# Designing a minibinder against a Pseudogulbenkiania HMA domain

The target is an HMA domain-containing protein from Pseudogulbenkiania: MEEVVVKLVGHGGQGDERRVATLLTRVPGVAQAEAGLTGGQVRVLFNPHLLTSASLLAVLNNAGFDAVL

The starting design is an 89-residue minibinder: MKKVNYEKIAAKVILKILGLSTSDDLTIEAISDGDDDDDGFSPREFYIDDDVSIVAKIPNTDDEDLVERAISEAIERASSRLRELLRRR

A model of the two together, with the target as the first chain:
Amino acid sequence: MEEVVVKLVGHGGQGDERRVATLLTRVPGVAQAEAGLTGGQVRVLFNPHLLTSASLLAVLNNAGFDAVL
Amino acid sequence: MKKVNYEKIAAKVILKILGLSTSDDLTIEAISDGDDDDDGFSPREFYIDDDVSIVAKIPNTDDEDLVERAISEAIERASSRLRELLRRR
């Protein structure tokens, strides 16, 4: 398992981190996501054999979220 | 149809992992937006103190021991961050 922090750009609401955490956890290869520990950031634990961190950003962009690693 | 009480299990696990003697000072909610039981797992959100969310894939089973093990693993992965957050209270 590998861990990455995703930073939401231009989002100021606490609800966006929670929505992102839930959205990413539905992705195959994601085991869990954590929101609220640091504002604007979501920590994601995933299997690097199933997806890359770039795939996580693509999922967020397709859902309408601006995010960086 | 049996229903596992994810919130009660999560409260038990969080008290144990964080070394707390009581949950009176801690609000824990278990929330599921997953309508689908794909692959035998569903994402479940554990929302702590109206502040921190841990969302993890939890087995869709009535075996409470398996559910508790999955919840324990998820909470332990976040436990150092949770302890830091709670120290600030």
């Amino acid at each position: 398992m590998e861990e990455v922090v995703v930073k939401l750009v231009g989002h100021g609401g606490q609800g966006d981190e929670r929505r992102v955490a839930t959205l990413l956890t539905r992705v195959p290869g994601v085991a869990q996501a954590e929101a609220g520990l640091t504002g604007g950031q979501v920590r994601v634990l995933f299997n690097p054999h199933l997806l890359t961190s770039a795939s996580l950003l693509a999922v967020l962009n397709n859902a309408g979220f601006d995010a960086v690693l | 149809m049996k229903k596992v009480n994810y919130e009660k299990i999560a409260a038990k696990v969080i008290l144990k992992i964080l070394g707390l003697s009581t949950s009176d000072d801690l609000t824990i909610e278990a929330i599921s937006d997953g309508d689908d039981d794909d692959d035998g797992f569903s994402p479940r959100e554990f929302y702590i103190d109206d502040d921190v969310s841990i969302v993890a894939k939890i087995p869709n089973t009535d075996d409470e021991d398996l559910v508790e093990r999955a919840i324990s693993e998820a909470i332990e992965r976040a436990s150092s961050r949770l302890r830091e957050l709670l120290r600030r209270r």

The binder's third strand pairs with a target strand, its Ser53, Val55 and Lys57 making backbone hydrogen bonds to target Ala35, Ala33 and Ala31. Its second strand faces the target helix carrying Arg18 and Thr25, while its second helix lies over target Gln32, Glu34 and Leu45.

Every structure and outcome here is computed, and none has been confirmed by experiment. Each variant is built on the running best and compared with it. Residues belong to the binder unless marked as the target's.

1. Does combining Ile31 to His, Tyr47 to Phe, Ser53 to Glu and Val55 to Ala affect binding? It seems to: predicted binding weakens sharply, with no reliable pose. Alanine would fill less of the space Val55 occupies against target Ala21, Thr22 and Thr25, but the blame can't be assigned to one change.

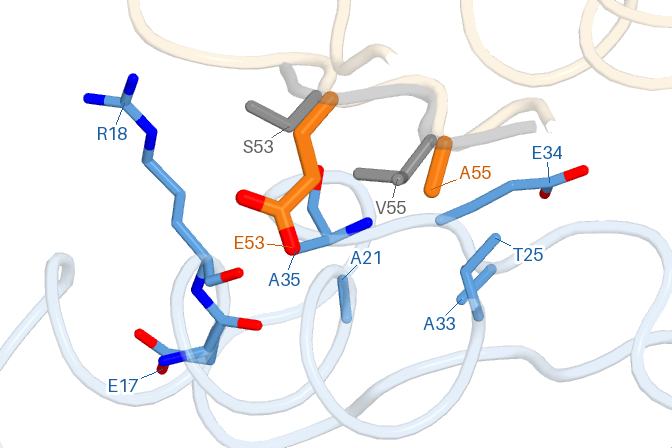
Val55 to Ala and Ser53 to Glu, overlaid on the earlier pose near target Ala21, Thr25 and Ala35, with old side chains gray, new ones orange and target residues blue. Throughout, dashed lines are the polar contacts of just the one model drawn; some don't hold up in repeat predictions, and the text doesn't count them.

2. What is the verdict on Gly34 to Asn, Glu45 to Gln, Ser53 to Leu and Arg77 to Val? Very unfavourable; predicted binding falls steeply. Position 45 trades its salt bridge with target Arg18 for a hydrogen bond to target Thr22, Leu53 presses against that arginine, and position 77 loses its hydrogen bond to target Gln32. Any of these could contribute.

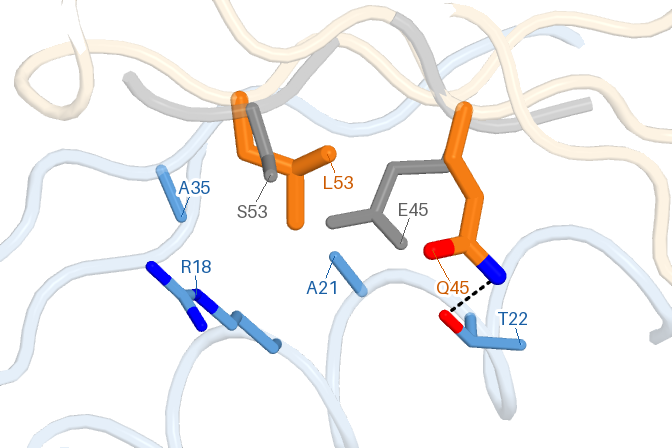
Ser53 to Leu and Glu45 to Gln, with target Arg18, Ala21, Thr22 and Ala35.

3. What consequence does Tyr47 to Asp have? Binding is predicted to become weaker. Aspartate forms a salt bridge with target Arg18, but the ring's packing against it goes, as does Val55's hydrogen bond to target Thr25. With Glu45 already supplying a charge, an aromatic face may be worth more here.

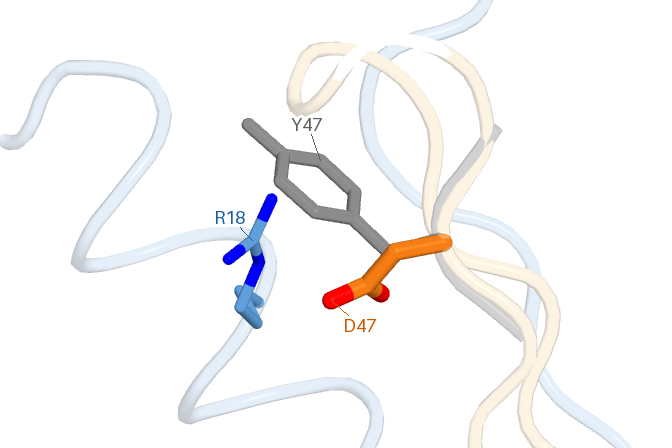
Tyr47 to Asp, beside target Arg18.

4. How is binding affected by Val55 to Ser? Very negatively, in the prediction, and the complex no longer settles into a trustworthy pose. Valine suits a strand and nestles against target Ala21, Thr22 and Thr25. Small, polar serine probably serves neither role well.

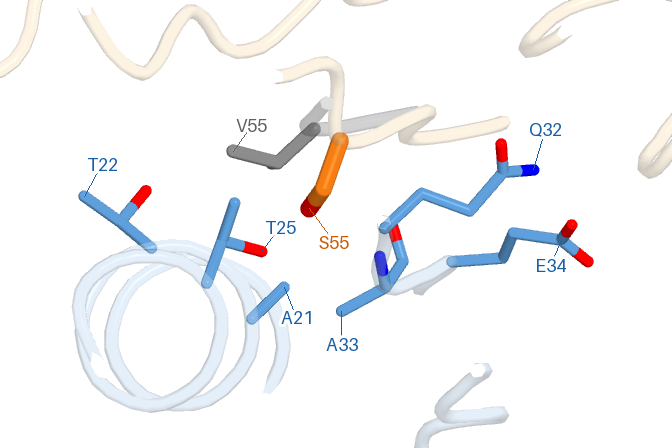
Val55 to Ser, overlaid on the earlier pose near target Ala21, Thr22 and Thr25.

5. Does Ser53 to Glu alone affect binding? It appears to: modelled binding weakens greatly, leaving the pose uncertain. Serine bonds to target Ala35 through its backbone, which glutamate could also do, so the trouble is probably fitting a longer, charged side chain beside the paired strands.

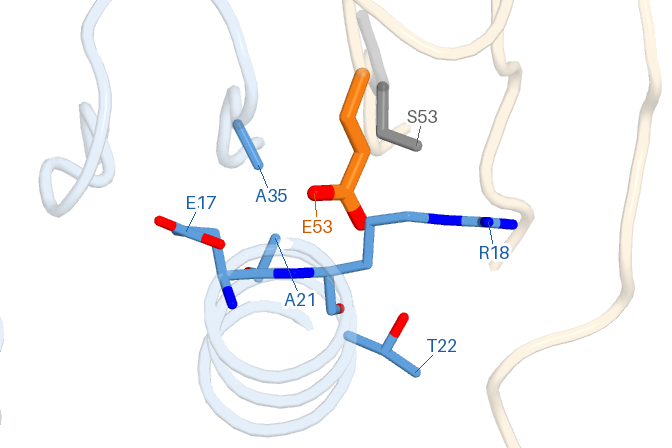
Ser53 to Glu, overlaid on the earlier pose near target Glu17, Arg18 and Ala35.

6. What verdict do Tyr47 to Trp, Val55 to Met, Lys57 to Arg and Leu82 to Thr earn together? Strongly unfavourable; computed binding plunges, and no dependable pose emerges. Larger residues at 47, 55 and 57 might crowd the target helix, though their effects can't be separated here.

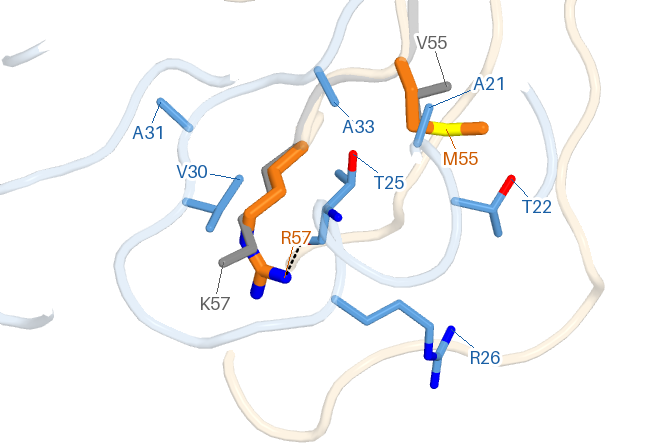
Val55 to Met and Lys57 to Arg, with target Ala21, Thr25 and Val30.

7. What follows from Ala78 to Lys? Predicted binding becomes much weaker, with no convincing pose. Ala78, on the second helix, packs against target Glu34. Lysine looks like a natural partner for that acid, but there may simply be no room for it.

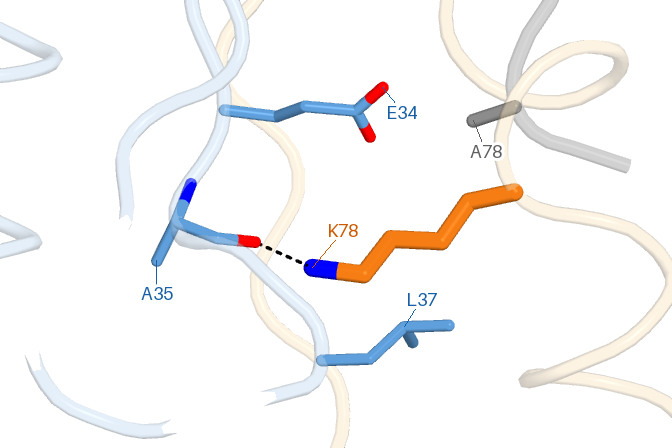
Ala78 to Lys, with target Glu34, Ala35 and Leu37.

8. How does binding respond to Asp33 to Ser, Ser53 to Asp, Ala74 to Gln and Arg77 to Lys? Very poorly in the model, which cannot place the binder with confidence. Ala74 and Arg77 both hydrogen-bond to target Gln32 in the running best, and position 53 again receives an acid, so there are several suspects.

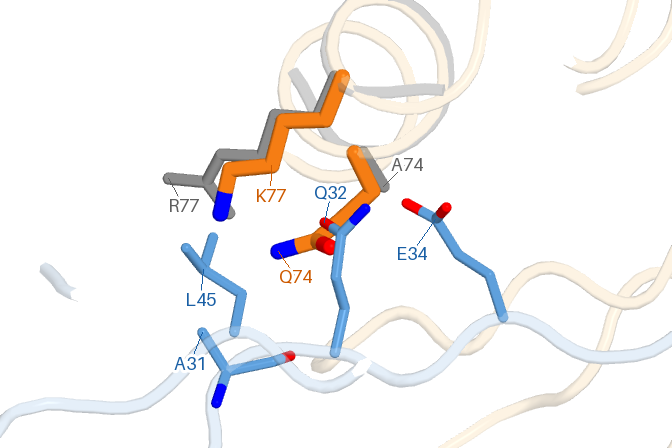
Arg77 to Lys and Ala74 to Gln, overlaid on the earlier pose near target Gln32, Glu34 and Leu45.

9. Does Lys57 to Ser matter for binding? It seems to: predicted binding drops heavily and the pose becomes unreliable. Lysine reaches the backbone of target Thr25, Val27 and Val30, where the helix ends and carbonyl oxygens welcome a positive charge. Serine probably lacks the reach as well as the charge.

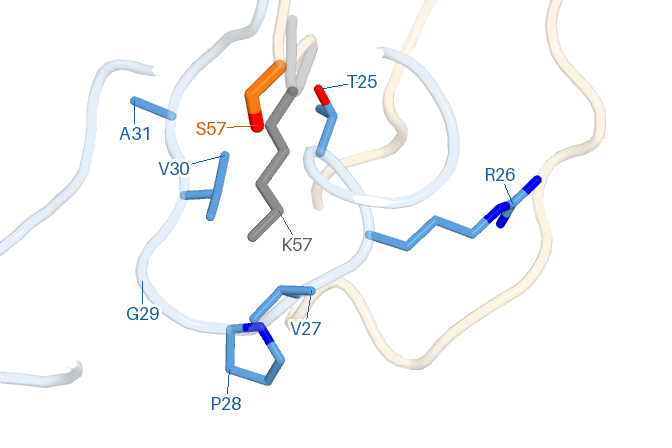
Lys57 to Ser, overlaid on the earlier pose near target Thr25, Val27 and Val30.

10. What is the verdict on Val52 to Leu? Favourable; predicted binding goes up, and this variant becomes the running best. Both side chains on the third strand touch target Leu37, but now Asp51 also packs against that residue and hydrogen-bonds to its backbone, while Ser53 rests against target Ala35. The longer leucine may seat this end of the strand better.

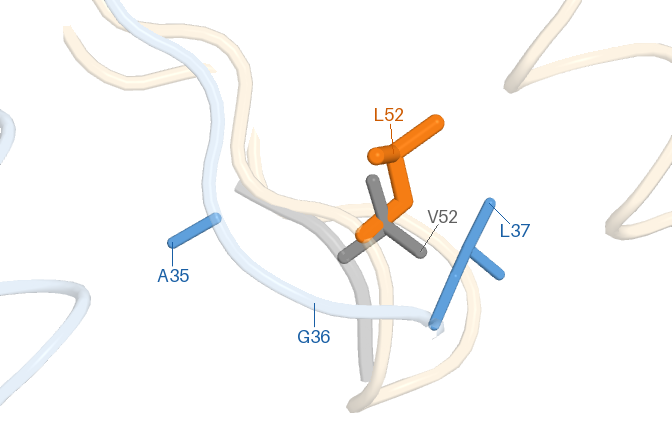
Val52 to Leu, with target Ala35, Gly36 and Leu37.

11. What consequence does Arg77 to Trp have? Essentially none; predicted binding is unchanged, so Arg77 stays. Tryptophan spreads across the target's sheet, adding contacts with Ala33, Glu34 and Arg43 there and a hydrogen bond to target Glu3. Losing hydrogen bonds from positions 74 and 77 to target Gln32, and from Val55 to target Thr25, may offset the gain.

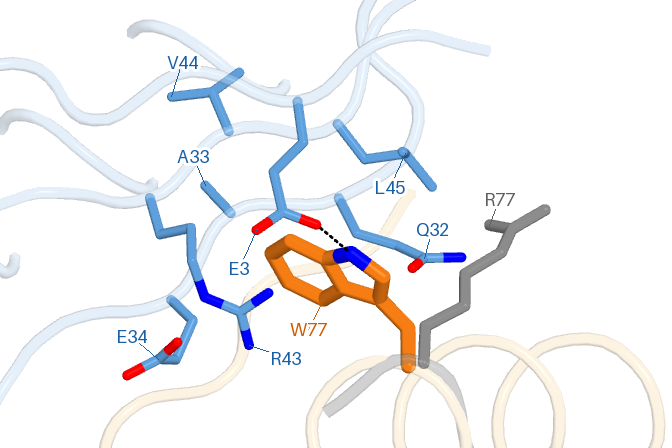
Arg77 to Trp, with target Glu3, Gln32, Glu34, Arg43 and Leu45.

12. How is binding affected by Tyr47 to Phe, Asp50 to Met, Ala56 to Gly and Arg81 to Gly? Very negatively, by prediction, with no credible pose. Arg81's salt bridges to target Glu3 and Glu34 are no longer possible, and glycines tend to loosen strands and helices, but no single cause is isolated.

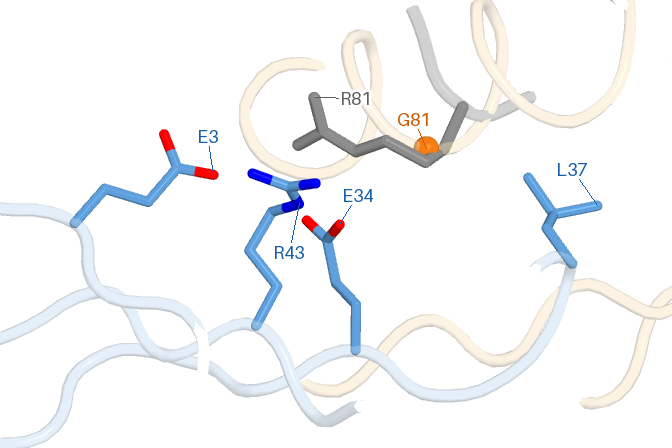
Arg81 to Gly, overlaid on the earlier pose near target Glu3, Glu34, Leu37 and Arg43.

13. Does Lys57 to Arg affect binding? It doesn't appear to: the prediction is about level, and lysine is kept. Arginine still hydrogen-bonds to the backbone of target Thr25, though not to target Val27 or Val30. Given serine's result, a long, positive side chain seems to be what matters.

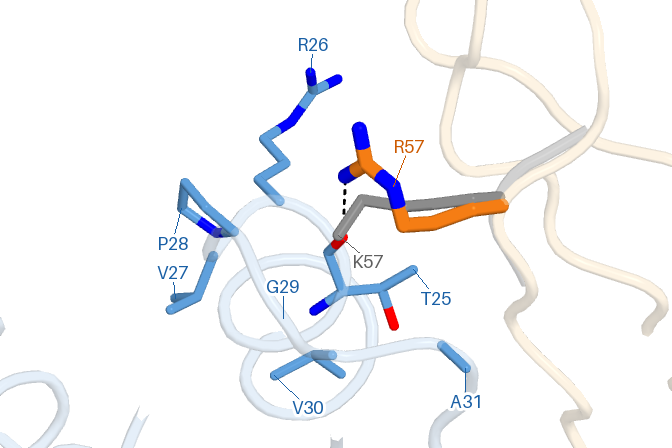
Lys57 to Arg, with target Thr25, Val27 and Val30.

14. What verdict does Lys3 to Asn get? Neutral; computed binding is flat, and the change is not carried forward. Neither residue in this loop makes lasting contact with the target.

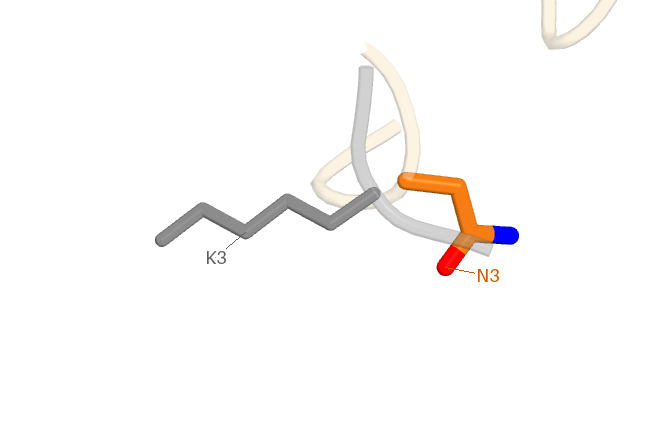
Lys3 to Asn, with no target residue close enough to draw.

15. What does Glu45 to Asn do to binding? Binding is expected to become weaker. The shorter, neutral asparagine only grazes target Arg18 and Thr22. Losing the salt bridge to that arginine is the likeliest cause, although Arg81 also lets go of target Glu3.

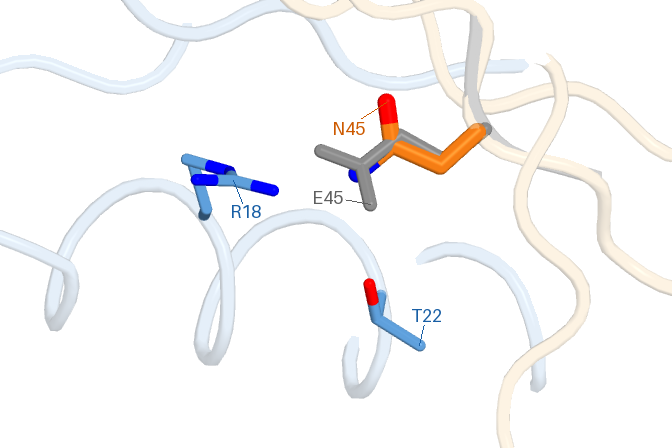
Glu45 to Asn, with target Arg18 and Thr22.

16. How is binding affected by Asn5 to Asp, Pro43 to Val, Ala56 to Thr and Arg77 to Trp? Positively, the model predicts, making this the running best. Thr56 adds a hydrogen bond to the backbone of target Ala31, and Trp77 covers the target's sheet. Val43 packs against target Thr25 and Arg26 as proline did, while Asp5 stays off the interface. Tryptophan alone was neutral, so the gain presumably needs at least one other change.

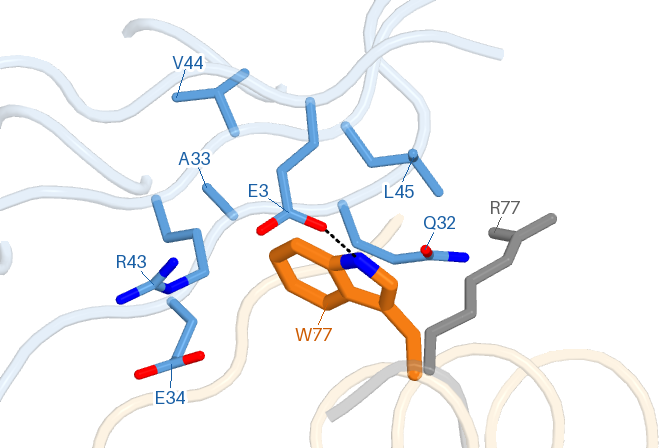
Arg77 to Trp, with target Glu3, Gln32, Glu34, Val44 and Leu45.

17. Does Ser53 to Leu affect binding? It seems to: predicted binding weakens severely. The backbone bond to target Ala35 survives and leucine adds packing against target Arg18, so the contacts alone don't explain the drop. Together with the glutamate result, it suggests this position needs to stay small.

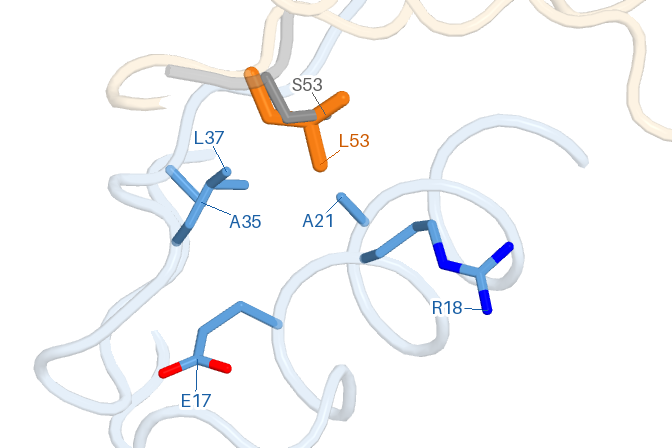
Ser53 to Leu, with target Arg18, Ala21 and Ala35.

18. What is the verdict on Lys2 to Ser? Neutral; predicted binding holds steady, and the running best stands. Neither residue in this loop holds on to the target, and new hydrogen bonds from Tyr47 and Asp50 to target Gln14 bring no evident benefit.

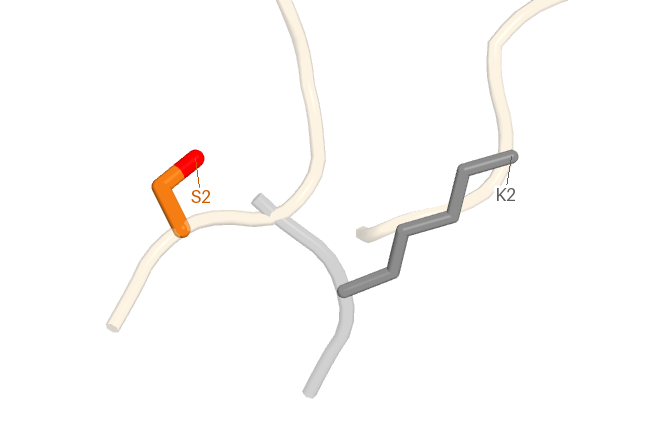
Lys2 to Ser, with the old binder overlaid on the new pose and no target residue close enough to draw.

The best design overall is variant 16, which carries Asn5 to Asp, Pro43 to Val, Val52 to Leu, Ala56 to Thr and Arg77 to Trp. It is predicted to bind far better than the start, with a confidently modelled interface.

Its sequence is: MKKVDYEKIAAKVILKILGLSTSDDLTIEAISDGDDDDDGFSVREFYIDDDLSIVTKIPNTDDEDLVERAISEAIEWASSRLRELLRRR

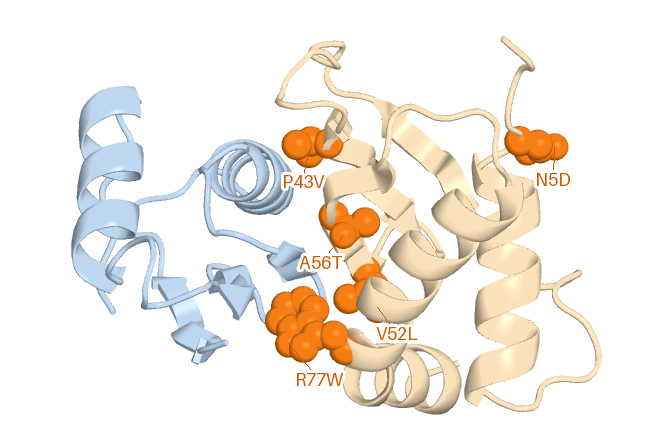
The final complex, with the target pale blue, the binder pale orange and side chains that differ from the start as orange spheres.

For this target, the predictions favor a binder strand paired along target Ala31 to Ala35. That strand does best with leucine at 52 against target Leu37, a small serine at 53, a compact hydrophobic valine at 55, and a long, positive residue at 57 reaching the end of the target helix. Target Arg18 is best met by an acid at 45 and an aromatic ring at 47. On the binder's helix, the predictions favor a small residue at 78, and the best design keeps Arg81 paired with target Glu34. Trp77 and Thr56 fit well, but their benefit is seen only within a combination.

The changes to avoid, by these predictions, are bulk or negative charge at 53, serine at 55 or 57, lysine at 78, and giving up the charge at 45 or the ring at 47. An added contact or a promising charge pair does not by itself raise predicted binding.